A minibinder for a nuclease domain from Candidatus Desantisbacteria

The surface covered by the binder is a stretch of β-sheet bordered by a helix and short loops, where tyrosines and aliphatic side chains lie beside basic ones. It belongs to the Phage-Barnase-EndoU-ColicinE5/D-RelE like nuclease 2 domain-containing protein of Candidatus Desantisbacteria. All structures here are predictions, and effects on binding are computed from them rather than measured.

The target sequence is: MENHLDIVYSINGIPIRLTRERWFHIIENHDDLAGYYEDVLSTIEEPDIIIPGYGGTLIAIKGMGTKHYLGVIYKEYPFKKDGFVLSAYFTSKIDRRKAIWPVKS

The 82-residue minibinder starts as: GYKGLGAADFLKMKDYTAEELGKVIRENASTPEEAEQVIDDVIVAVILAEVKGNKEKTAIFPRIYRDMKVEGEEYIKELEAQ

Co-folded model of the target and the binder:
Amino acid sequence: MENHLDIVYSINGIPIRLTRERWFHIIENHDDLAGYYEDVLSTIEEPDIIIPGYGGTLIAIKGMGTKHYLGVIYKEYPFKKDGFVLSAYFTSKIDRRKAIWPVKS
Amino acid sequence: GYKGLGAADFLKMKDYTAEELGKVIRENASTPEEAEQVIDDVIVAVILAEVKGNKEKTAIFPRIYRDMKVEGEEYIKELEAQ
Repeated sequence: MENHLDIVYSINGIPIRLTRERWFHIIENHDDLAGYYEDVLSTIEEPDIIIPGYGGTLIAIKGMGTKHYLGVIYKEYPFKKDGFVLSAYFTSKIDRRKAIWPVKS
Repeated sequence: GYKGLGAADFLKMKDYTAEELGKVIRENASTPEEAEQVIDDVIVAVILAEVKGNKEKTAIFPRIYRDMKVEGEEYIKELEAQ
């Protein structure tokens, strides 16, 4: 169980950590995510959009097909250069009007 | 150690008072880090309730988050003062 941590860098250059323990917690509550560990990480690294979450969290969203999106809830602590994955989910709906990234003109 | 609040625990959460929420965090966390994790799990619950279209939880969970944050920050201060 030693080396059970993965790190990816968000679009803000912040290292975002995902532990094996947190991943098992996520899939216990969302068994439809069990095969999507790499997709969760890549969604933080290369999202289609990011919307704000509650409590200062961020939600990175990537399309997975027609009306099929993976959302990844994560937190950044920029002053500490640190971040964590909190959870993930599939959804058929997203509100692009809430997007804070990419920046639109 | 903190094992996280499961979906069954969040489904039972209703119009809890701030005092009741303070009890929840104190019973589930013994360190500042664990207390922050309890607050983060409530954030996840707010987001998931909205995503799943649960109108009852969506109506009450933002207030629950606000009160849990206040109670949790007070508890964290107590833990750090020890």

In the starting model, the binder's third helix lies across this surface. Its D40 and D41 form salt bridges with target K75 and R22, respectively, while I43, V44, V46, I47, L48 and V51 make nonpolar contacts. From the fourth helix, P62 meets target Y54 and Y65 meets target G55. Each mutant is built from and compared with the current lead, initially this design, and its changes are kept only if it ranks higher.

I47Y gives a large predicted loss. The original isoleucine, on the third helix, rests against target I59 and I73, and with tyrosine the binder cannot be placed reliably. A longer ring with a polar hydroxyl probably fits this aliphatic patch poorly.

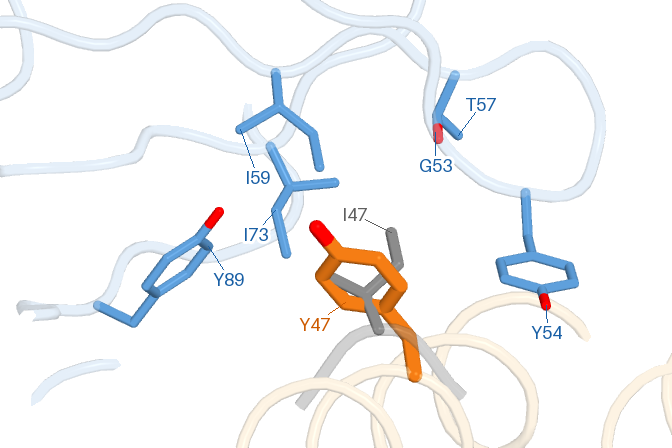
I47Y is overlaid on the earlier pose, with the old side chain gray, the new one orange and target residues, including Y54, I59 and I73, blue. Each close-up shows one of several predicted models, with close polar atoms joined by dashes; the text counts only contacts that most of the models share.

I39P+E74K is expected to hurt badly. Neither I39 in the binder's third helix nor E74 in its fourth has a consistent target contact, yet the mutant yields no trustworthy complex. Proline lacks the backbone hydrogen bond donor that a helix needs, making it the likelier cause, though this pair does not separate the two changes.

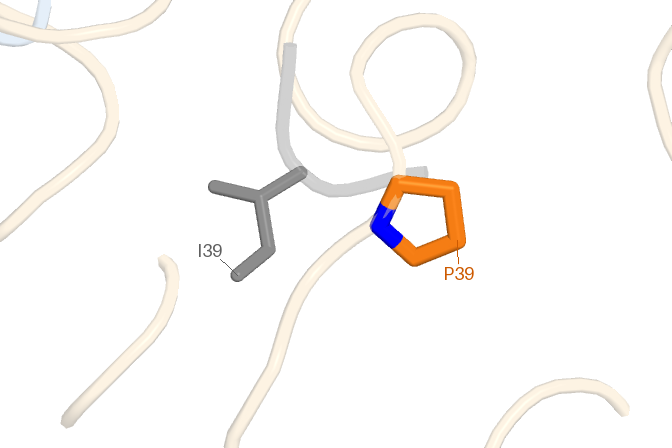
I39P is shown superimposed on the earlier pose, with no target residue near enough to draw.

L48G+E50R is expected to reduce affinity sharply. In the current lead's third helix, L48 lies against target H30 and Y89, while E50 only grazes target Y54. The mutant's placement is uncertain. Glycine removes the nonpolar side chain and tends to loosen a helix, arginine reverses a charge, and either could contribute.

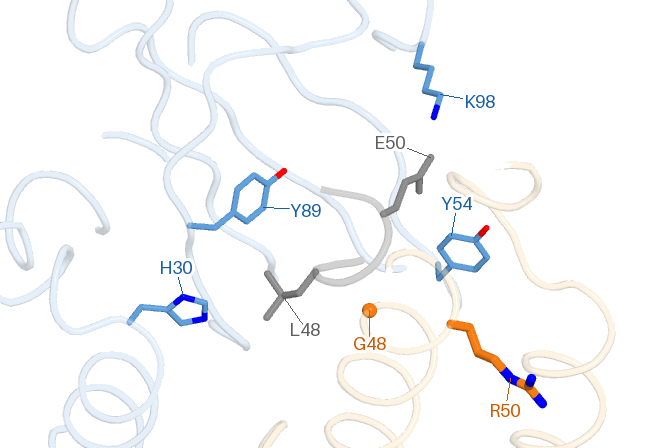
L48G+E50R is laid onto the earlier pose beside target H30, Y54, Y89 and K98.

For I43F, the result is a predicted loss. The isoleucine contacts target Y54 and T57, whereas phenylalanine meets Y54 and G55. Binder P62 also leaves target Y54, and binder E36 gains a hydrogen bond to target Y77. The larger ring may shift the binder at a cost that the new bond does not repay.

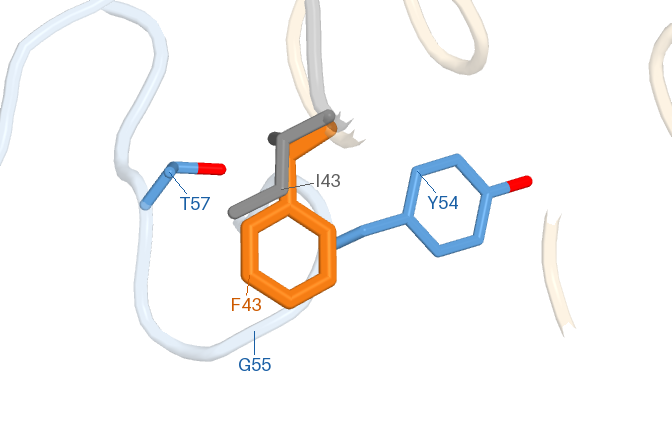
I43F is shown with target Y54, G55 and T57.

M13F brings a large predicted gain and becomes the current lead. Neither side chain at this first-helix position makes a lasting contact with the target. Elsewhere, binder D41 gains a hydrogen bond to target H25, while binder I43, P62 and Y65 lose their packing against target T57, Y54 and G55, respectively. These contacts do not readily explain the gain; the rigid phenylalanine may support the binder's own fold better than flexible methionine.

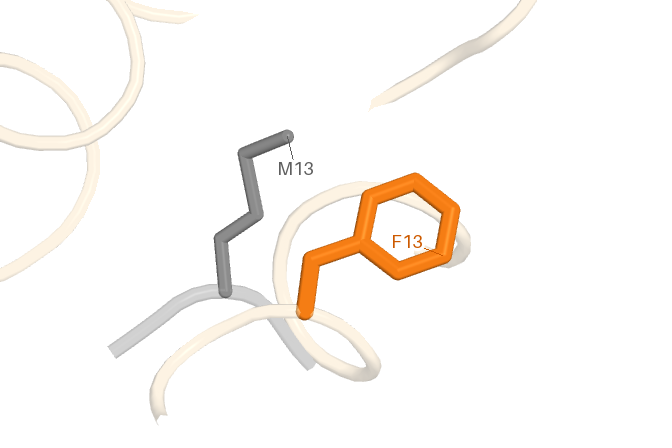
M13F is shown in close-up, with no target residue close enough to appear.

On this new background, L5H+D40F is expected to hurt severely. Binder L5, in a loop, only brushes target H25, but D40 pairs with target K75 and leans on L86. No dependable binding mode emerges for the mutant. Loss of the salt bridge is a plausible reason, although the histidine may also contribute.

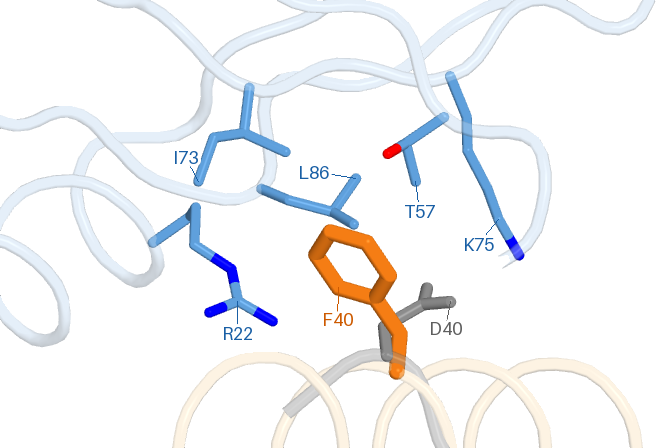
D40F is overlaid on the earlier pose among target R22, T57, I73, K75 and L86.

V46L+Y65E produces a large predicted loss. Both positions stay against target Y54, and E65 adds contact with target G55, including a backbone hydrogen bond. Binder E50 and F61 also engage Y54, the former with a hydrogen bond, while binder D41 loses its bond to target H25. The added contacts thus fail to account for the outcome. Perhaps glutamate is a poor substitute for an aromatic ring beside Y54, but neither change is isolated.

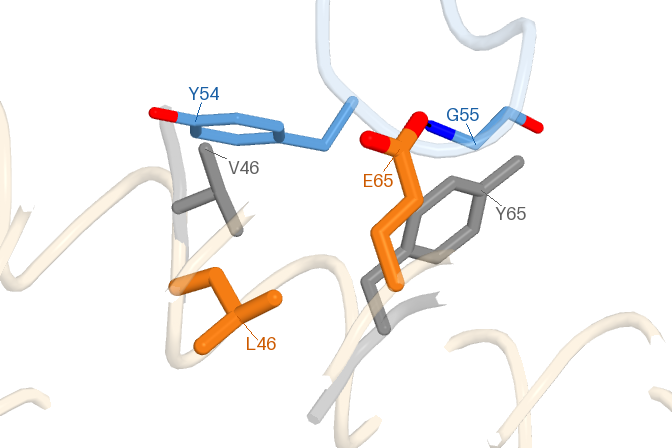
V46L+Y65E is shown with target Y54 and G55, the old binder laid onto the new pose.

Q37W+V51I leaves predicted affinity about the same and is not kept. On the third helix, W37 reaches target E21 and R22, where glutamine had no stable partner, and I51 retains valine's contact with target Y89. Binder D41 also settles against target H25. Covering more of this charged edge brings no evident net benefit.

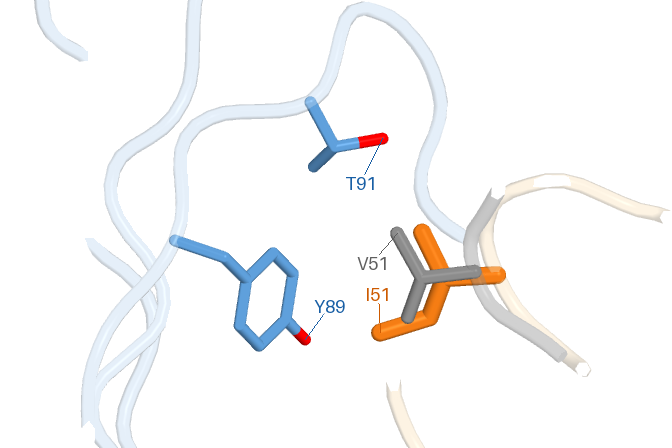
V51I is shown beside target Y89 and T91.

P62M+Y65S is expected to reduce affinity greatly. In the current lead's fourth helix, P62 skims target Y54 and Y65 lies against it, but the mutant has no reliable position on the target. Serine is probably too small to replace the ring. Both mutants that remove Y65 fare badly, which suggests that it matters, though each carries another change.

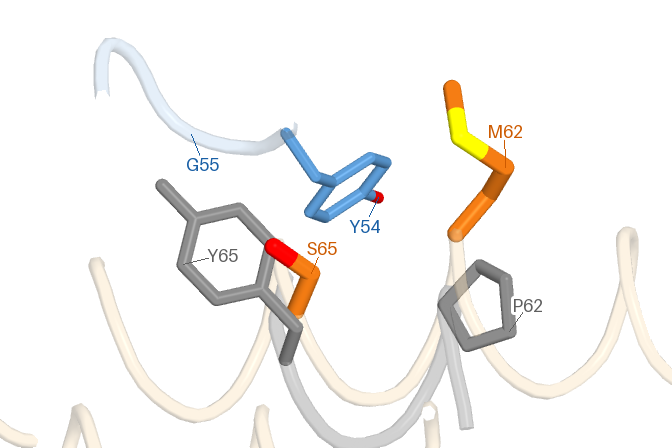
P62M+Y65S is superimposed on the earlier pose near target Y54 and G55.

V46E is predicted to be roughly neutral, so valine stays. Glutamate preserves this third-helix position's contact with target Y54, and binder P62 regains its packing there. Its methylene groups may stand in for valine against the ring, making a charged side chain tolerable.

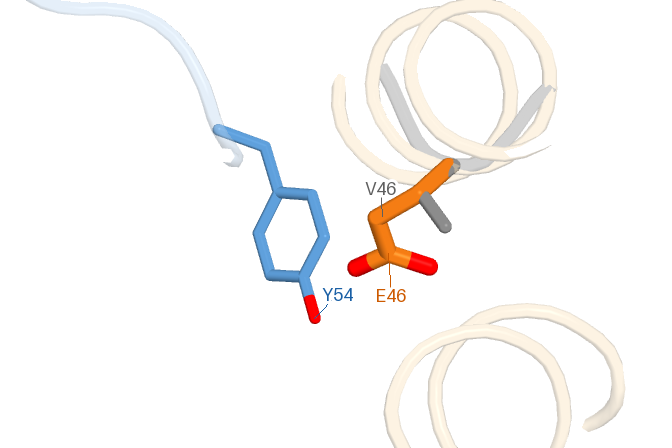
V46E is shown next to target Y54.

D40F alone gives a large predicted loss. The aspartate's salt bridge to target K75 and contact with L86 give way to a complex too uncertain to interpret. This change is therefore damaging without L5H, probably because a bulky, neutral ring cannot complement the lysine's charge.

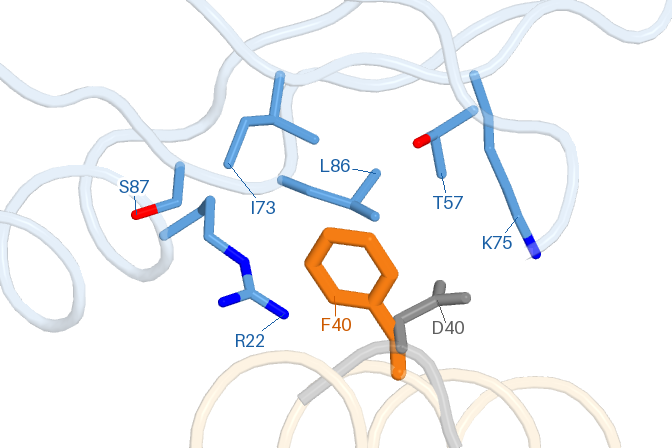
D40F is laid onto the earlier pose, with target residues including R22, K75, L86 and S87.

I47W is expected to hurt greatly. In the current lead, I47 sits against target Y54 and I73, and with tryptophan no convincing arrangement is found. Together with I47Y, this suggests a space that suits a compact aliphatic side chain and cannot accommodate a large aromatic one.

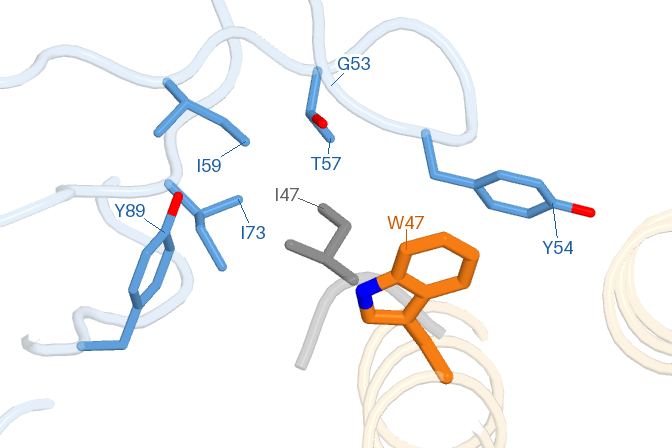
I47W is overlaid on the earlier pose, with target residues including Y54, I59, I73 and Y89.

With I43W+V44T, predicted affinity falls steeply. Binder I43 normally meets target Y54, and V44 rests on target L86 and S87; the mutant's contacts cannot be assigned with confidence. Tryptophan may be too bulky, in keeping with I43F, while threonine puts a hydroxyl beside a leucine. Their shares of the loss are unresolved.

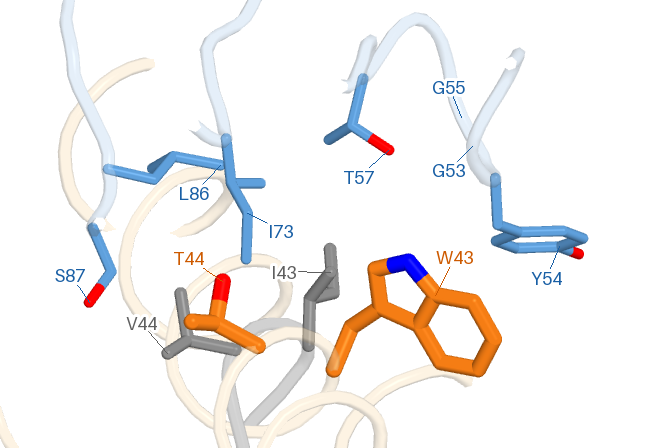
I43W+V44T is shown with target residues including Y54, T57, L86 and S87.

G6N+P62K is expected to enhance affinity, and both changes join M13F in the current lead. The binder's loop glycine has no regular target partner, whereas N6 lies against target N29 and forms a hydrogen bond with it, as amides readily do. K62 turns proline's glancing contact with target Y54 into fuller packing, plausibly through its long hydrocarbon stem. Binder D41 loses its hydrogen bond to target H25, so that bond appears dispensable. Either change, or both, may supply the gain.

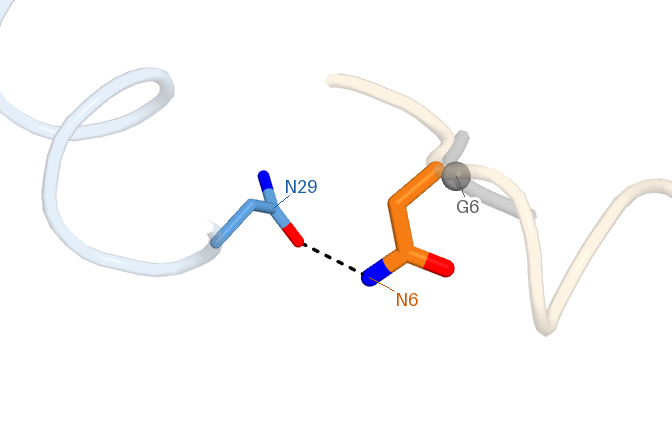
G6N is shown with target N29.

G4N makes no appreciable difference to predicted binding and is set aside. The loop glycine scarcely reaches target H25, while asparagine both contacts it and forms a hydrogen bond. The cost of shedding water or ordering the loop may cancel the benefit.

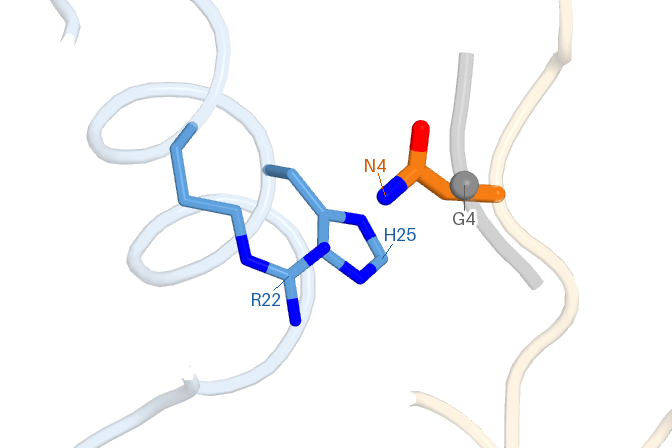
G4N is shown beside target R22 and H25.

K62R+R66E is expected neither to help nor to hurt, and the current lead stands. In the fourth helix, R62 lies against target Y54 as lysine does, and E66 makes only marginal contact with that ring, where R66 had no persistent contact. Either long, basic side chain seems acceptable at position 62, although opposing effects could be hidden in the pair.

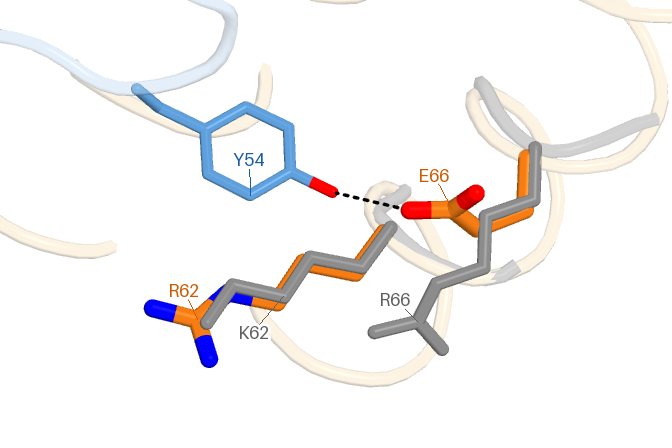
K62R+R66E is shown with target Y54.

I39P by itself causes a large predicted loss. The isoleucine has no sustained target contact to lose, yet the mutant cannot be positioned with any certainty. Proline probably distorts the third helix immediately before binder D40 and D41, which could also explain I39P+E74K without any contribution from E74K.

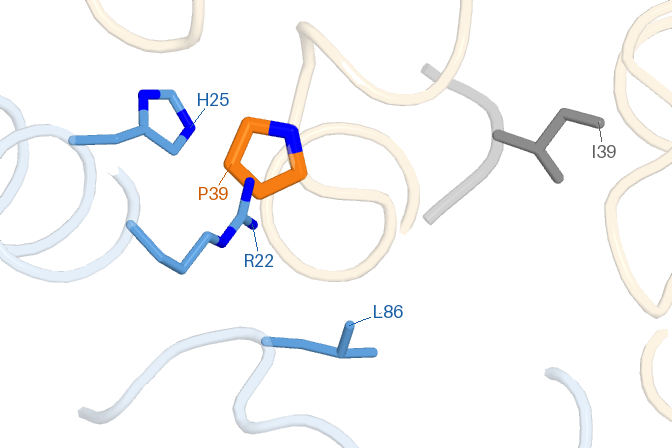
I39P is superimposed on the earlier pose, with target R22, H25 and L86.

The best design overall is G6N+M13F+P62K, which has a confidently modelled interface and a large predicted gain over the start.

Its sequence is: GYKGLNAADFLKFKDYTAEELGKVIRENASTPEEAEQVIDDVIVAVILAEVKGNKEKTAIFKRIYRDMKVEGEEYIKELEAQ

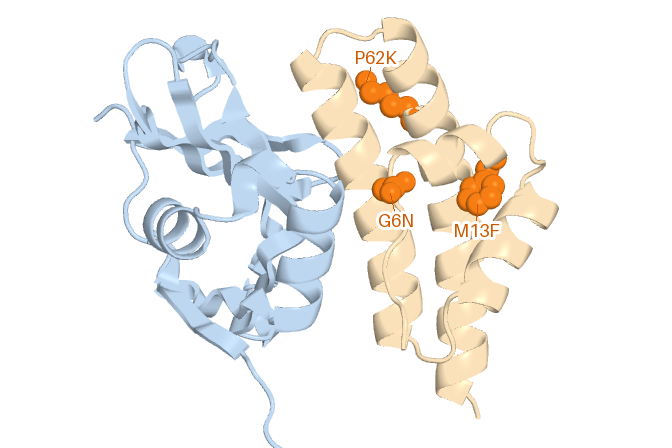
The final complex is shown with the target pale blue, the binder pale orange and the side chains of G6N+M13F+P62K as orange spheres.

Against this target, the predictions favor an unbroken helix that combines acidic and compact nonpolar side chains. Binder D40 pairs with target K75, and D41, which was not varied, pairs with R22. Along the same helix, I43 meets target Y54, V44 meets L86 and S87, I47 meets Y54 and I73, L48 meets H30 and Y89, and V51 meets Y89. Positions 46 and 51 allow some latitude, accepting glutamate and isoleucine, respectively. Around this helix, the models favor phenylalanine at binder position 13, probably tyrosine at 65 against target Y54, and the combination of asparagine at 6 for target N29 with a long, basic side chain at 62 for Y54.

The predictions argue against aromatic rings at binder positions 40, 43 and 47 and against proline at 39. Removing L48 or Y65, or making V44 polar, also looks risky, though that evidence comes only from paired changes. Extra contacts at the margins, such as those from positions 4 and 37, do not necessarily improve predicted affinity.